# Designing a minibinder against a Leptolyngbyaceae DUF4288 protein

The target was a DUF4288 domain-containing protein from Leptolyngbyaceae.

Target sequence: MQEQLASYQTAKITVLVSAAFSLCMYEIHVLRASAEAVESDERYPLGERYPITILSRQPEGEETDYELAAERAFLAGWDDFEFDITRALVVASEKEHLISDEILAEAFRHALFNEAAVVVYTNSLSDSE

Starting binder: MERFRRRRARDGEDADIYVELVRRSALRRAFRRLLFRANQMARRPGGREEALFLFELILDLFRDRASPEDLELLRRLYRRVRAR

In silico complex, binder last:
């Protein structure tokens, strides 16, 4: 009885501490999509669709929240998302140094500090299959 | 309201890269979140009229406080939903 109670309390404390650390740690969900420009910008005519990457900060260990990512990208002037769920990637906050692309690395830092970042890819004439 | 935009010259790479800072005032963020919710409501079956009502409420609440750019976004979304 006393041995079972102590074991239960130990397991409960372990779960609480693990949950607390999860809530304190972040990871970035790197999501590929196409989306429509819905805010005036000389570079992005209204209604045109562009491939984008949404970097969305979530607590460590959570499943990707596409609605949250969509809301965050909408705040940045994007709408009507078509996500490619097969290309989603999760990057832990301490692994920024593994990102070799300078623009993605900067977007990663921005997302860690400000919850999200959006990278927009304009077409290249050399982009073909 | 500030947007950070970056363009990098690259050999054979994608063209312009844009990093949007989501560091808007609390008021601007609240306004756009409400627009997002109304816009999502409009996409649900039977949600068109409720969404139009929500857009009208948002406009009434924020008319004197939202930026001209944000109000124009609201109006474009409203017109798009109304035309459905």
């Amino acid at each position: 009885m006393q041995e079972q109670l102590a074991s239960y309390q130990t397991a409960k404390i372990t779960v609480l501490v693990s949950a607390a650390f999860s809530l304190c740690m972040y990871e970035i969900h790197v999501l590929r999509a196409s989306a429509e420009a819905v805010e005036s910008d000389e570079r992005y005519p209204l209604g045109e669709r562009y491939p984008i990457t949404i970097l969305s900060r979530q607590p460590e260990g959570e499943e990707t929240d596409y609605e949250l990512a969509a809301e965050r990208a909408f705040l940045a002037g994007w709408d009507d998302f078509e996500f490619d769920i097969t290309r989603a990637l999760v990057v832990a906050s301490e692994k920024e140094h593994l990102i070799s692309d300078e623009i993605l690395a900067e977007a990663f830092r921005h997302a860690l500090f400000n919850e999200a970042a959006v990278v927009v890819y304009t077409n290249s004439l050399s982009d073909s299959e | 309201m500030e947007r950070f935009r970056r363009r990098r010259a690259r050999d054979g790479e994608d063209a312009d890269i844009y990093v949007e800072l989501v560091r808007r005032s609390a008021l601007r963020r609240a306004f756009r979140r409400l627009l997002f919710r109304a816009n999502q409501m409009a996409r649900r079956p039977g949600g068109r009229e409720e969404a139009l009502f929500l857009f009208e409420l948002i406009l009434d609440l924020f008319r004197d406080r939202a930026s001209p750019e944000d109000l124009e976004l609201l109006r474009r979304l409203y017109r798009r939903v109304r035309a459905r």

All structures and binding outcomes here were computed rather than measured.

## Trial 1

The p.Phe36Arg/p.Asp70Lys variant was predicted to bind far worse than the starting design. Phe36, on the binder's first helix, had lain against the target's Glu67, Ala70, Glu71 and Phe74, while Asp70, on its third helix, had sat near the like-charged target Glu39. The variant could not be placed reliably. Losing the aromatic ring may have outweighed any electrostatic benefit, but the two mutations were not separated.

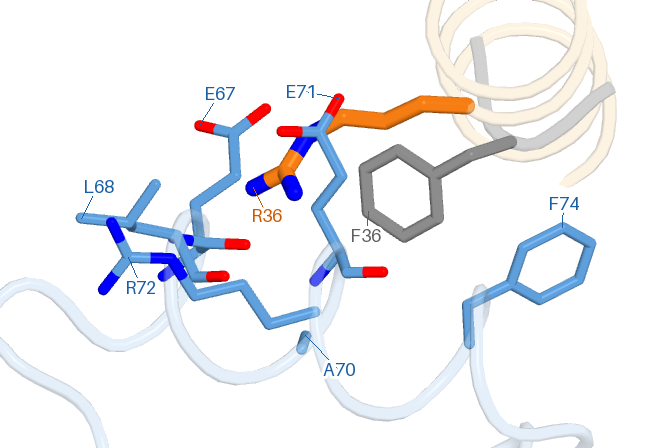
Close-up of p.Phe36Arg near target Glu67, Ala70, Glu71 and Phe74, with the variant laid onto the earlier pose (old side chain gray, new one orange, target residues blue). Only one of the repeated predictions is pictured each time, with dashes for its possible hydrogen bonds; the text follows the consensus of the predictions, so the two can differ.

## Trial 2

Predicted affinity following p.Arg32Val turned out far lower. This first-helix arginine had formed a salt bridge with target Glu39, hydrogen-bonded to the backbone of target Leu75 and rested against that leucine. Valine is short and can make neither polar bond, which probably explains why no dependable binding pose emerged.

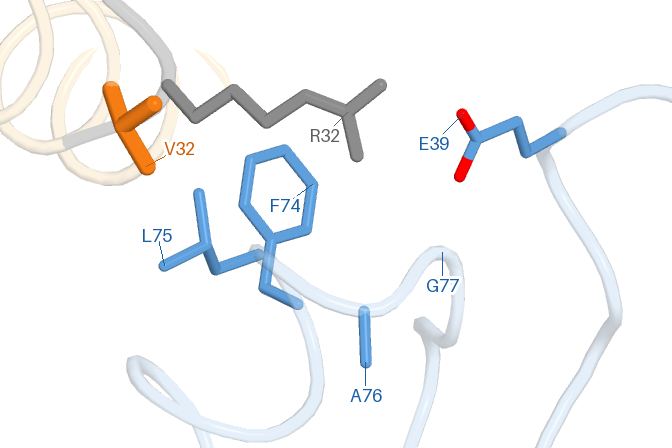
Close-up of p.Arg32Val with target Glu39, Phe74 and Leu75.

## Trial 3

The p.Leu21Val/p.Arg76Tyr variant was expected to bind more tightly than the best design so far. On the binder's second strand, Leu21 had grazed target His110 and Asn114, and valine grazed only Asn114. On the third helix, Arg76 had hydrogen-bonded to the backbone of target Val38 and leaned on target Leu46. Tyrosine covered both aliphatic side chains and hydrogen-bonded to target Glu36, and binder Arg80 gained a salt bridge to target Asp79. A ring with a polar tip seemed well suited to this mixed surface, although neither mutation was isolated. Both were carried forward.

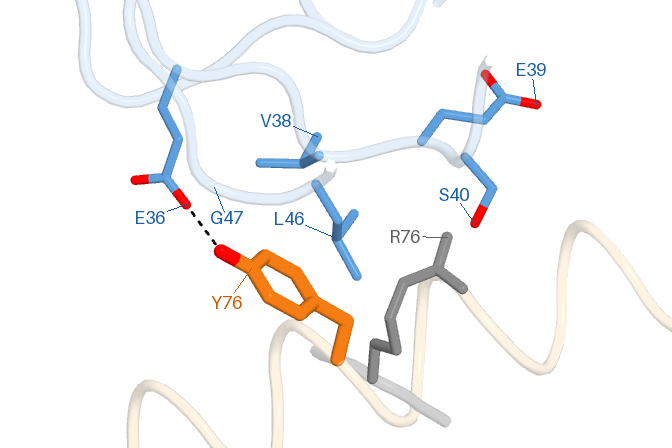
Close-up of p.Arg76Tyr with target Glu36, Val38 and Leu46.

## Trial 4

With p.Arg43Ala, the binder was predicted to engage the target less readily. Its Arg43, on the first helix, had formed salt bridges with Asp79 and Asp80 in a target loop, whereas alanine made no lasting contact. A new hydrogen bond from binder Gln40 to target Glu67 apparently did not make up for taking a positive charge away from that acidic pair.

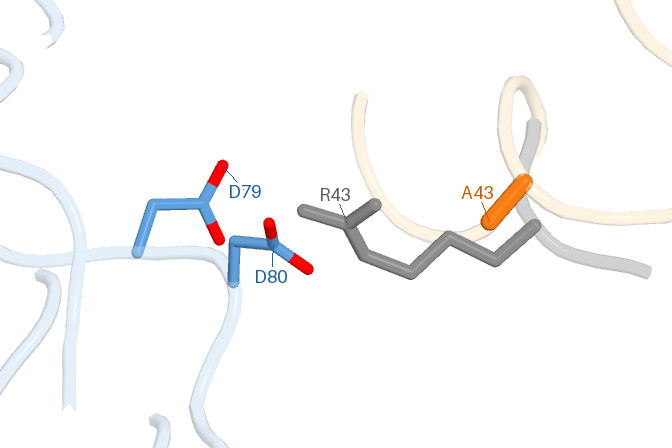
Close-up of p.Arg43Ala with target Asp79 and Asp80.

## Trial 5

In the model, binding after p.Arg8Ile/p.Phe36Ile fell far below that of the best design so far. Arg8, on the binder's first strand, had paired with target Asp101, and isoleucine found no steady partner. Ile36 still touched target Glu71 and Phe74, but no longer Glu67 or Ala70, presumably because it lacked the ring's reach. Either loss could have contributed, and both came despite a new hydrogen bond from binder Glu72 to target Ser40.

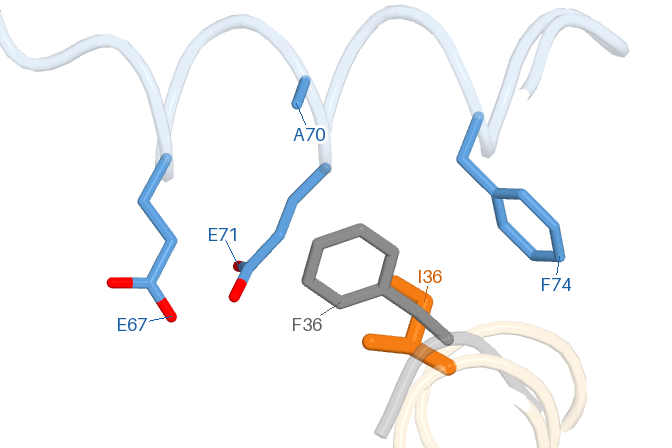
Close-up of p.Phe36Ile with target Glu67, Ala70, Glu71 and Phe74.

## Trial 6

Judged against the best design so far, the p.Arg6Asn variant's predicted hold was neither firmer nor looser. Arg6, on the binder's first strand, had made salt bridges with target Glu102 and Glu106, and asparagine kept no regular contact. Those bridges seemed dispensable here, perhaps because exposed charges are nearly as well satisfied by water. The mutation was not kept.

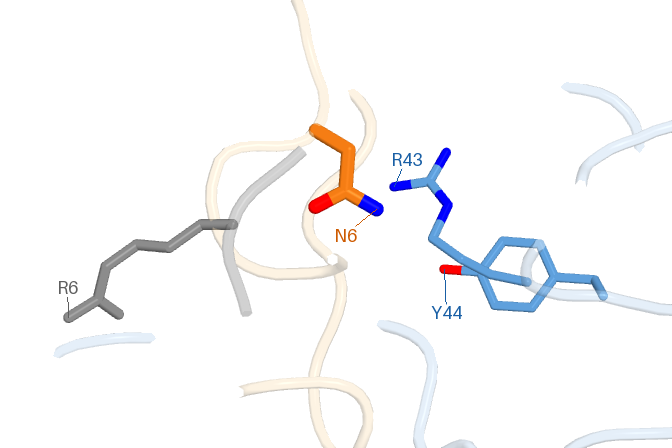
Close-up of p.Arg6Asn with target Arg43 and Tyr44, the old binder laid onto the new pose.

## Trial 7

The p.Arg3Gln/p.Asp16Ser variant was predicted to bind about as well as the best design so far. On the binder's first strand, glutamine gave up Arg3's salt bridge to target Asp41. On the second, Asp16 had engaged target Arg43 and Tyr44 through its side chain and Val120 through its backbone, whereas serine lay against target Tyr121. The pose also shifted, so an alternative fit may have offset the losses. Neither mutation was retained.

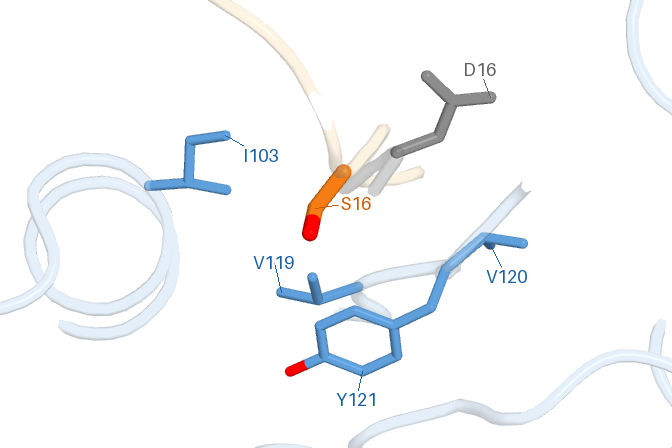
Close-up of p.Asp16Ser with target Ile103, Val120 and Tyr121, the old binder laid onto the new pose.

## Trial 8

Computed affinity following p.Leu77Glu came out lower. Leu77, on the binder's third helix, had rested on target Phe74. Glutamate still reached that ring but brought a negative charge close to target Asp79. Repulsion and a poorer hydrophobic match were the likely costs, even though binder Arg80 gained a salt bridge to target Asp80.

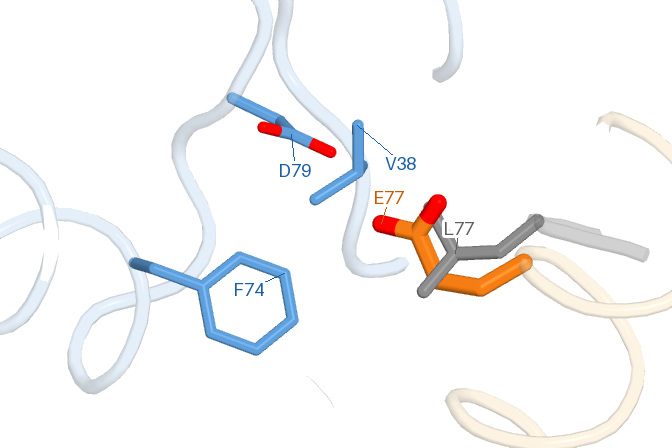
Close-up of p.Leu77Glu with target Val38, Phe74 and Asp79.

## Trial 9

Taken alone, p.Arg32Ala was expected to leave the binder much less tightly bound than the best design so far. Alanine still touched target Leu75, but lost the hydrogen bond to its backbone and the salt bridge to target Glu39. As with valine, the result suggested that a small nonpolar group could not replace the arginine's polar end.

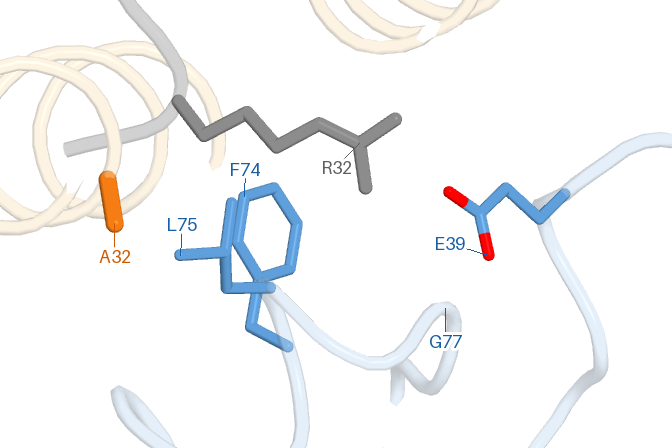
Close-up of p.Arg32Ala with target Glu39 and Leu75.

## Trial 10

Carrying p.Val19Ile, the binder was predicted to engage the target more readily. Val19, on the second strand, had lain against target His110 and Asn114, while isoleucine settled against Ile103, Glu106 and Ala107 in the target's helix. Binder Val22 gained contacts with target Leu75 and Ala76, and binder Arg3 with target Arg43. Isoleucine keeps the branched shape that suits a strand and adds one carbon, which may have filled this site better. The changed partners suggested that the strand had also reseated. The mutation was carried forward.

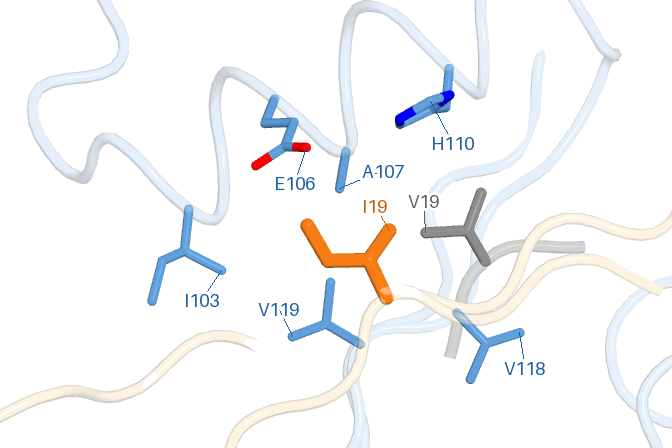
Close-up of p.Val19Ile with target Ile103, Glu106, Ala107 and His110, the old binder laid onto the new pose.

## Trial 11

Modelled binding after p.Asp16Gly/p.Arg32Phe dropped sharply relative to the best design so far. Binder Asp16 had by now paired with the backbone of target Thr122, and glycine retained only part of that hydrogen bonding. Phe32 lay against target Phe74 and Leu75 but could make neither of the arginine's polar bonds. Binder Met1, Arg8 and Arg33 also lost contacts. Earlier results cast suspicion on position 32, though this trial alone could not assign the loss.

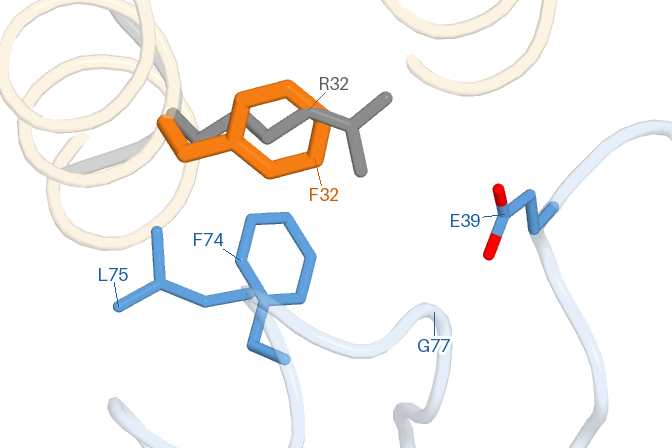
Close-up of p.Arg32Phe with target Glu39, Phe74 and Leu75.

## Trial 12

Against the best design so far, the p.Tyr76Val variant had a looser predicted hold. Valine kept the contact with target Leu46 but lost both the packing against Val38 and the hydrogen bond to Glu36. Hydrophobicity alone seemed insufficient, so tyrosine's reach, its hydroxyl or both probably mattered.

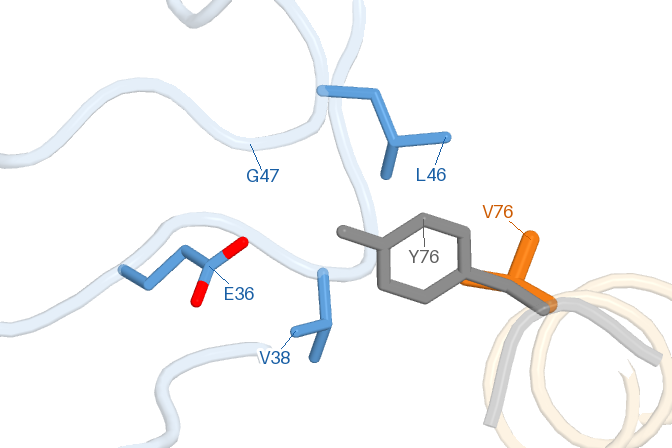
Close-up of p.Tyr76Val with target Glu36, Val38 and Leu46.

## Trial 13

The p.Arg6Val variant was predicted to bind worse. In this background, binder Arg6 had lain against target Ile103 and paired with Glu106, which valine only brushed. Binder Arg3 also lost touch with target Arg43, and binder Glu20 its packing against target Tyr44. Since asparagine had been tolerated earlier, the missing charge was not a complete explanation. The position may prefer a polar residue, or may have mattered more once Ile19 was present.

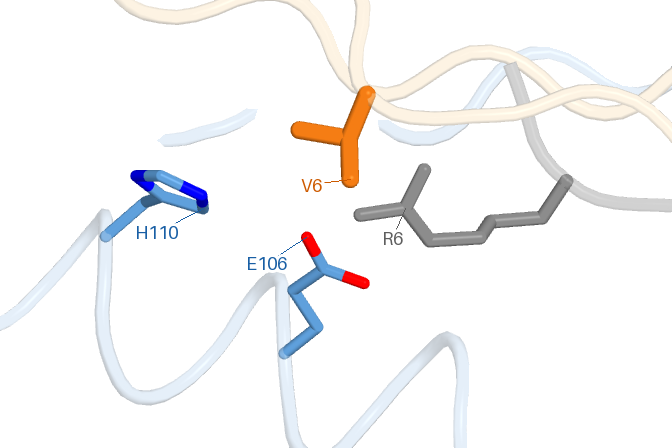
Close-up of p.Arg6Val with target Glu106 and His110, the old binder laid onto the new pose.

## Trial 14

Predicted affinity following p.Asp16Gly/p.Arg43Lys was essentially unchanged. Binder Gly16 kept the backbone hydrogen bonds to target Thr122, which need no side chain. Binder Lys43 preserved the salt bridge to target Asp79 and added one to Asp80. Elsewhere, binder Glu20 gained a salt bridge to target Arg43 but approached the like-charged Asp41, and binder Arg8 lost target Asp101. Set beside the alanine result, this suggested that binder position 43 chiefly needed a positive charge. The pair was not kept.

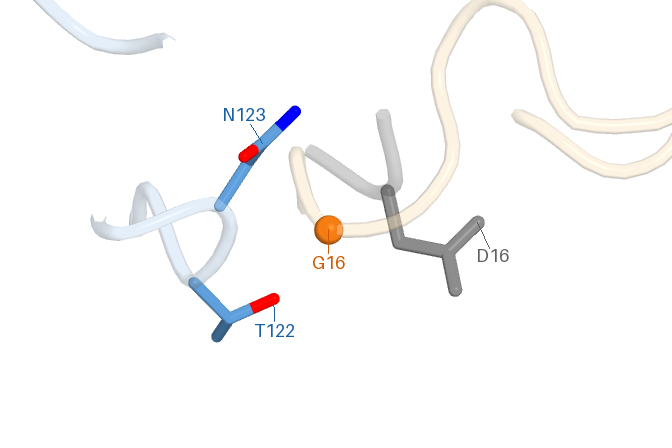
Close-up of p.Asp16Gly with target Thr122 and Asn123.

## Trial 15

On its own, p.Arg32Phe was expected to make binding far less tight than in the best design so far. The ring again met target Phe74 and Leu75 at the expense of the Glu39 salt bridge and the Leu75 backbone bond. Binder Glu20 also lost contacts with target Tyr44 and Trp78, and binder Val22 with target Ala76. This mutation was therefore enough to produce a loss like that of trial 11, and bulk appeared no substitute for arginine's polar bonds.

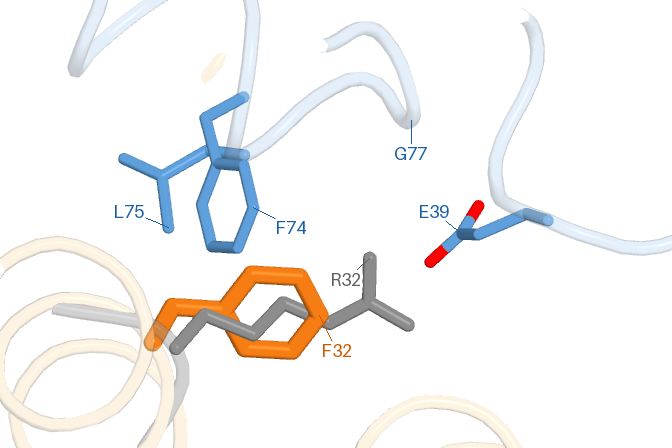
Close-up of p.Arg32Phe with target Glu39, Phe74 and Leu75.

## Trial 16

With p.Asp16Gly/p.Asp60Ala, the binder was predicted to engage the target less readily. Gly16 again kept its backbone bonds to target Thr122, and position 60, on the binder's second helix, had no steady target contact before or after. Binder Met1 and Arg3 lost contacts with target Ala76 and Arg43, respectively. The contacts at the mutated sites did not explain the result.

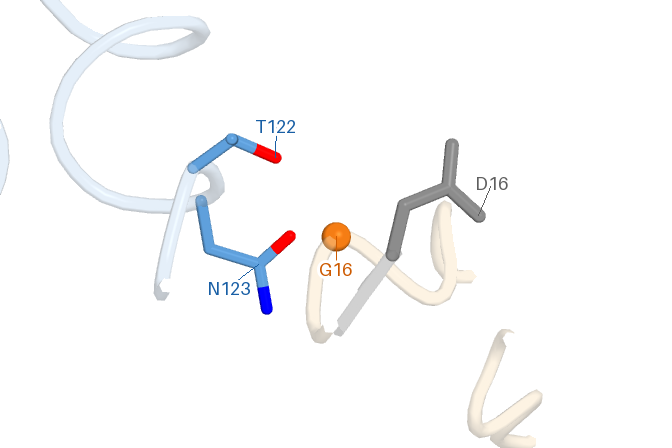
Close-up of p.Asp16Gly with target Thr122 and Asn123.

## Trial 17

In the model, binding after p.Ile17Val/p.Glu20Tyr declined relative to the best design so far. Both sites lay on the binder's second strand. Val17 kept isoleucine's target partners, Ile103 and Tyr121. Tyr20 kept glutamate's contacts with target Tyr44 and Val120 and its backbone pairing with Val118, but exchanged a hydrogen bond to Trp78 for one to Asp41. Nearby, binder Tyr18 lost target Tyr44, and binder Val22 traded target Ala76 for Ala116. The larger ring may have disturbed its neighbours, or the smaller valine may have packed less fully.

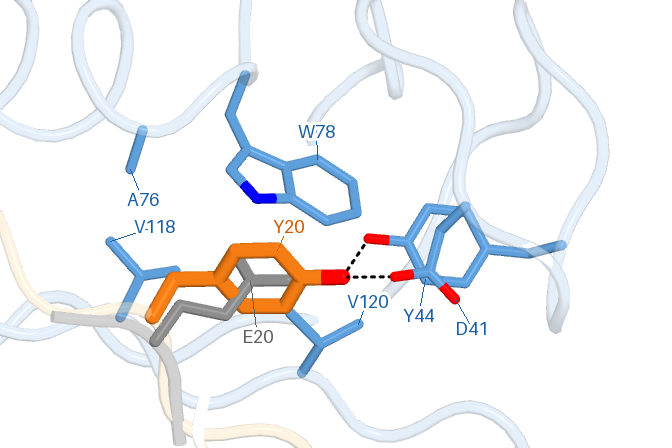
Close-up of p.Glu20Tyr with target Asp41, Tyr44, Trp78, Val118 and Val120.

## Trial 18

Judged against the best design so far, the p.Arg8Leu/p.Arg32Ser variant's predicted hold was looser. Binder Leu8 traded the salt bridge to target Asp101 for contact with Ile103, while Ser32 lost the arginine's polar bonds and only skimmed target Phe74 and Leu75. Binder Arg28, however, picked up a salt bridge to target Glu39, and binder Arg5 replaced Arg3 at target Asp41. Arg28 standing in might explain why the loss was milder than with other changes at position 32, though a contribution from Leu8 could not be excluded.

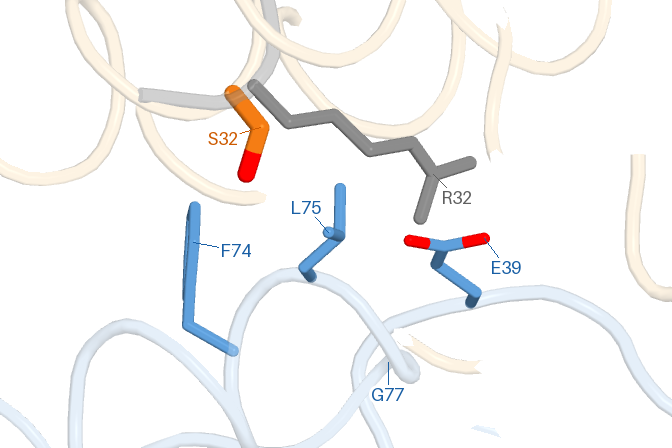
Close-up of p.Arg32Ser with target Glu39, Phe74 and Leu75.

## The final design and the target's preferences

The best design overall came from trial 10 and carried p.Val19Ile/p.Leu21Val/p.Arg76Tyr. It was predicted to bind far better than the starting design, with a confidently modelled interface.

Final binder: MERFRRRRARDGEDADIYIEVVRRSALRRAFRRLLFRANQMARRPGGREEALFLFELILDLFRDRASPEDLELLRYLYRRVRAR

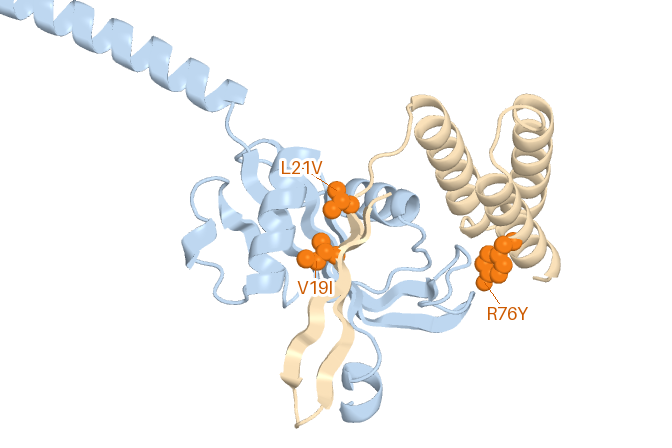
The whole final complex, with the target pale blue, the binder pale orange and the side chains that differ from the start shown as orange spheres.

The predictions favored a binder whose second strand paired with the target's backbone at Val118, Val120 and Thr122. Along that strand, isoleucine was preferred to valine at position 19, facing target Ile103 and Ala107. Ile17 and Glu20 were worth retaining, although they were only tested together, while position 16 could keep its backbone bonds without a side chain.

On the binder's helices, the clearest preference was for Arg32, linking target Glu39 to the Leu75 backbone. The predictions also favored arginine or lysine at 43, facing target Asp79 and Asp80, tyrosine at 76 across target Glu36, Val38 and Leu46, and leucine at 77 against target Phe74. Phe36 looked worth keeping too, though it was never changed alone.

They disfavored uncharged replacements at binder positions 32 and 43, valine at 6 or 76, and an acid at 77, beside target Asp79. Overall, the modelled target preferred well-fitted hydrophobic side chains on its nonpolar patches, with positive charges reaching the acidic residues around them.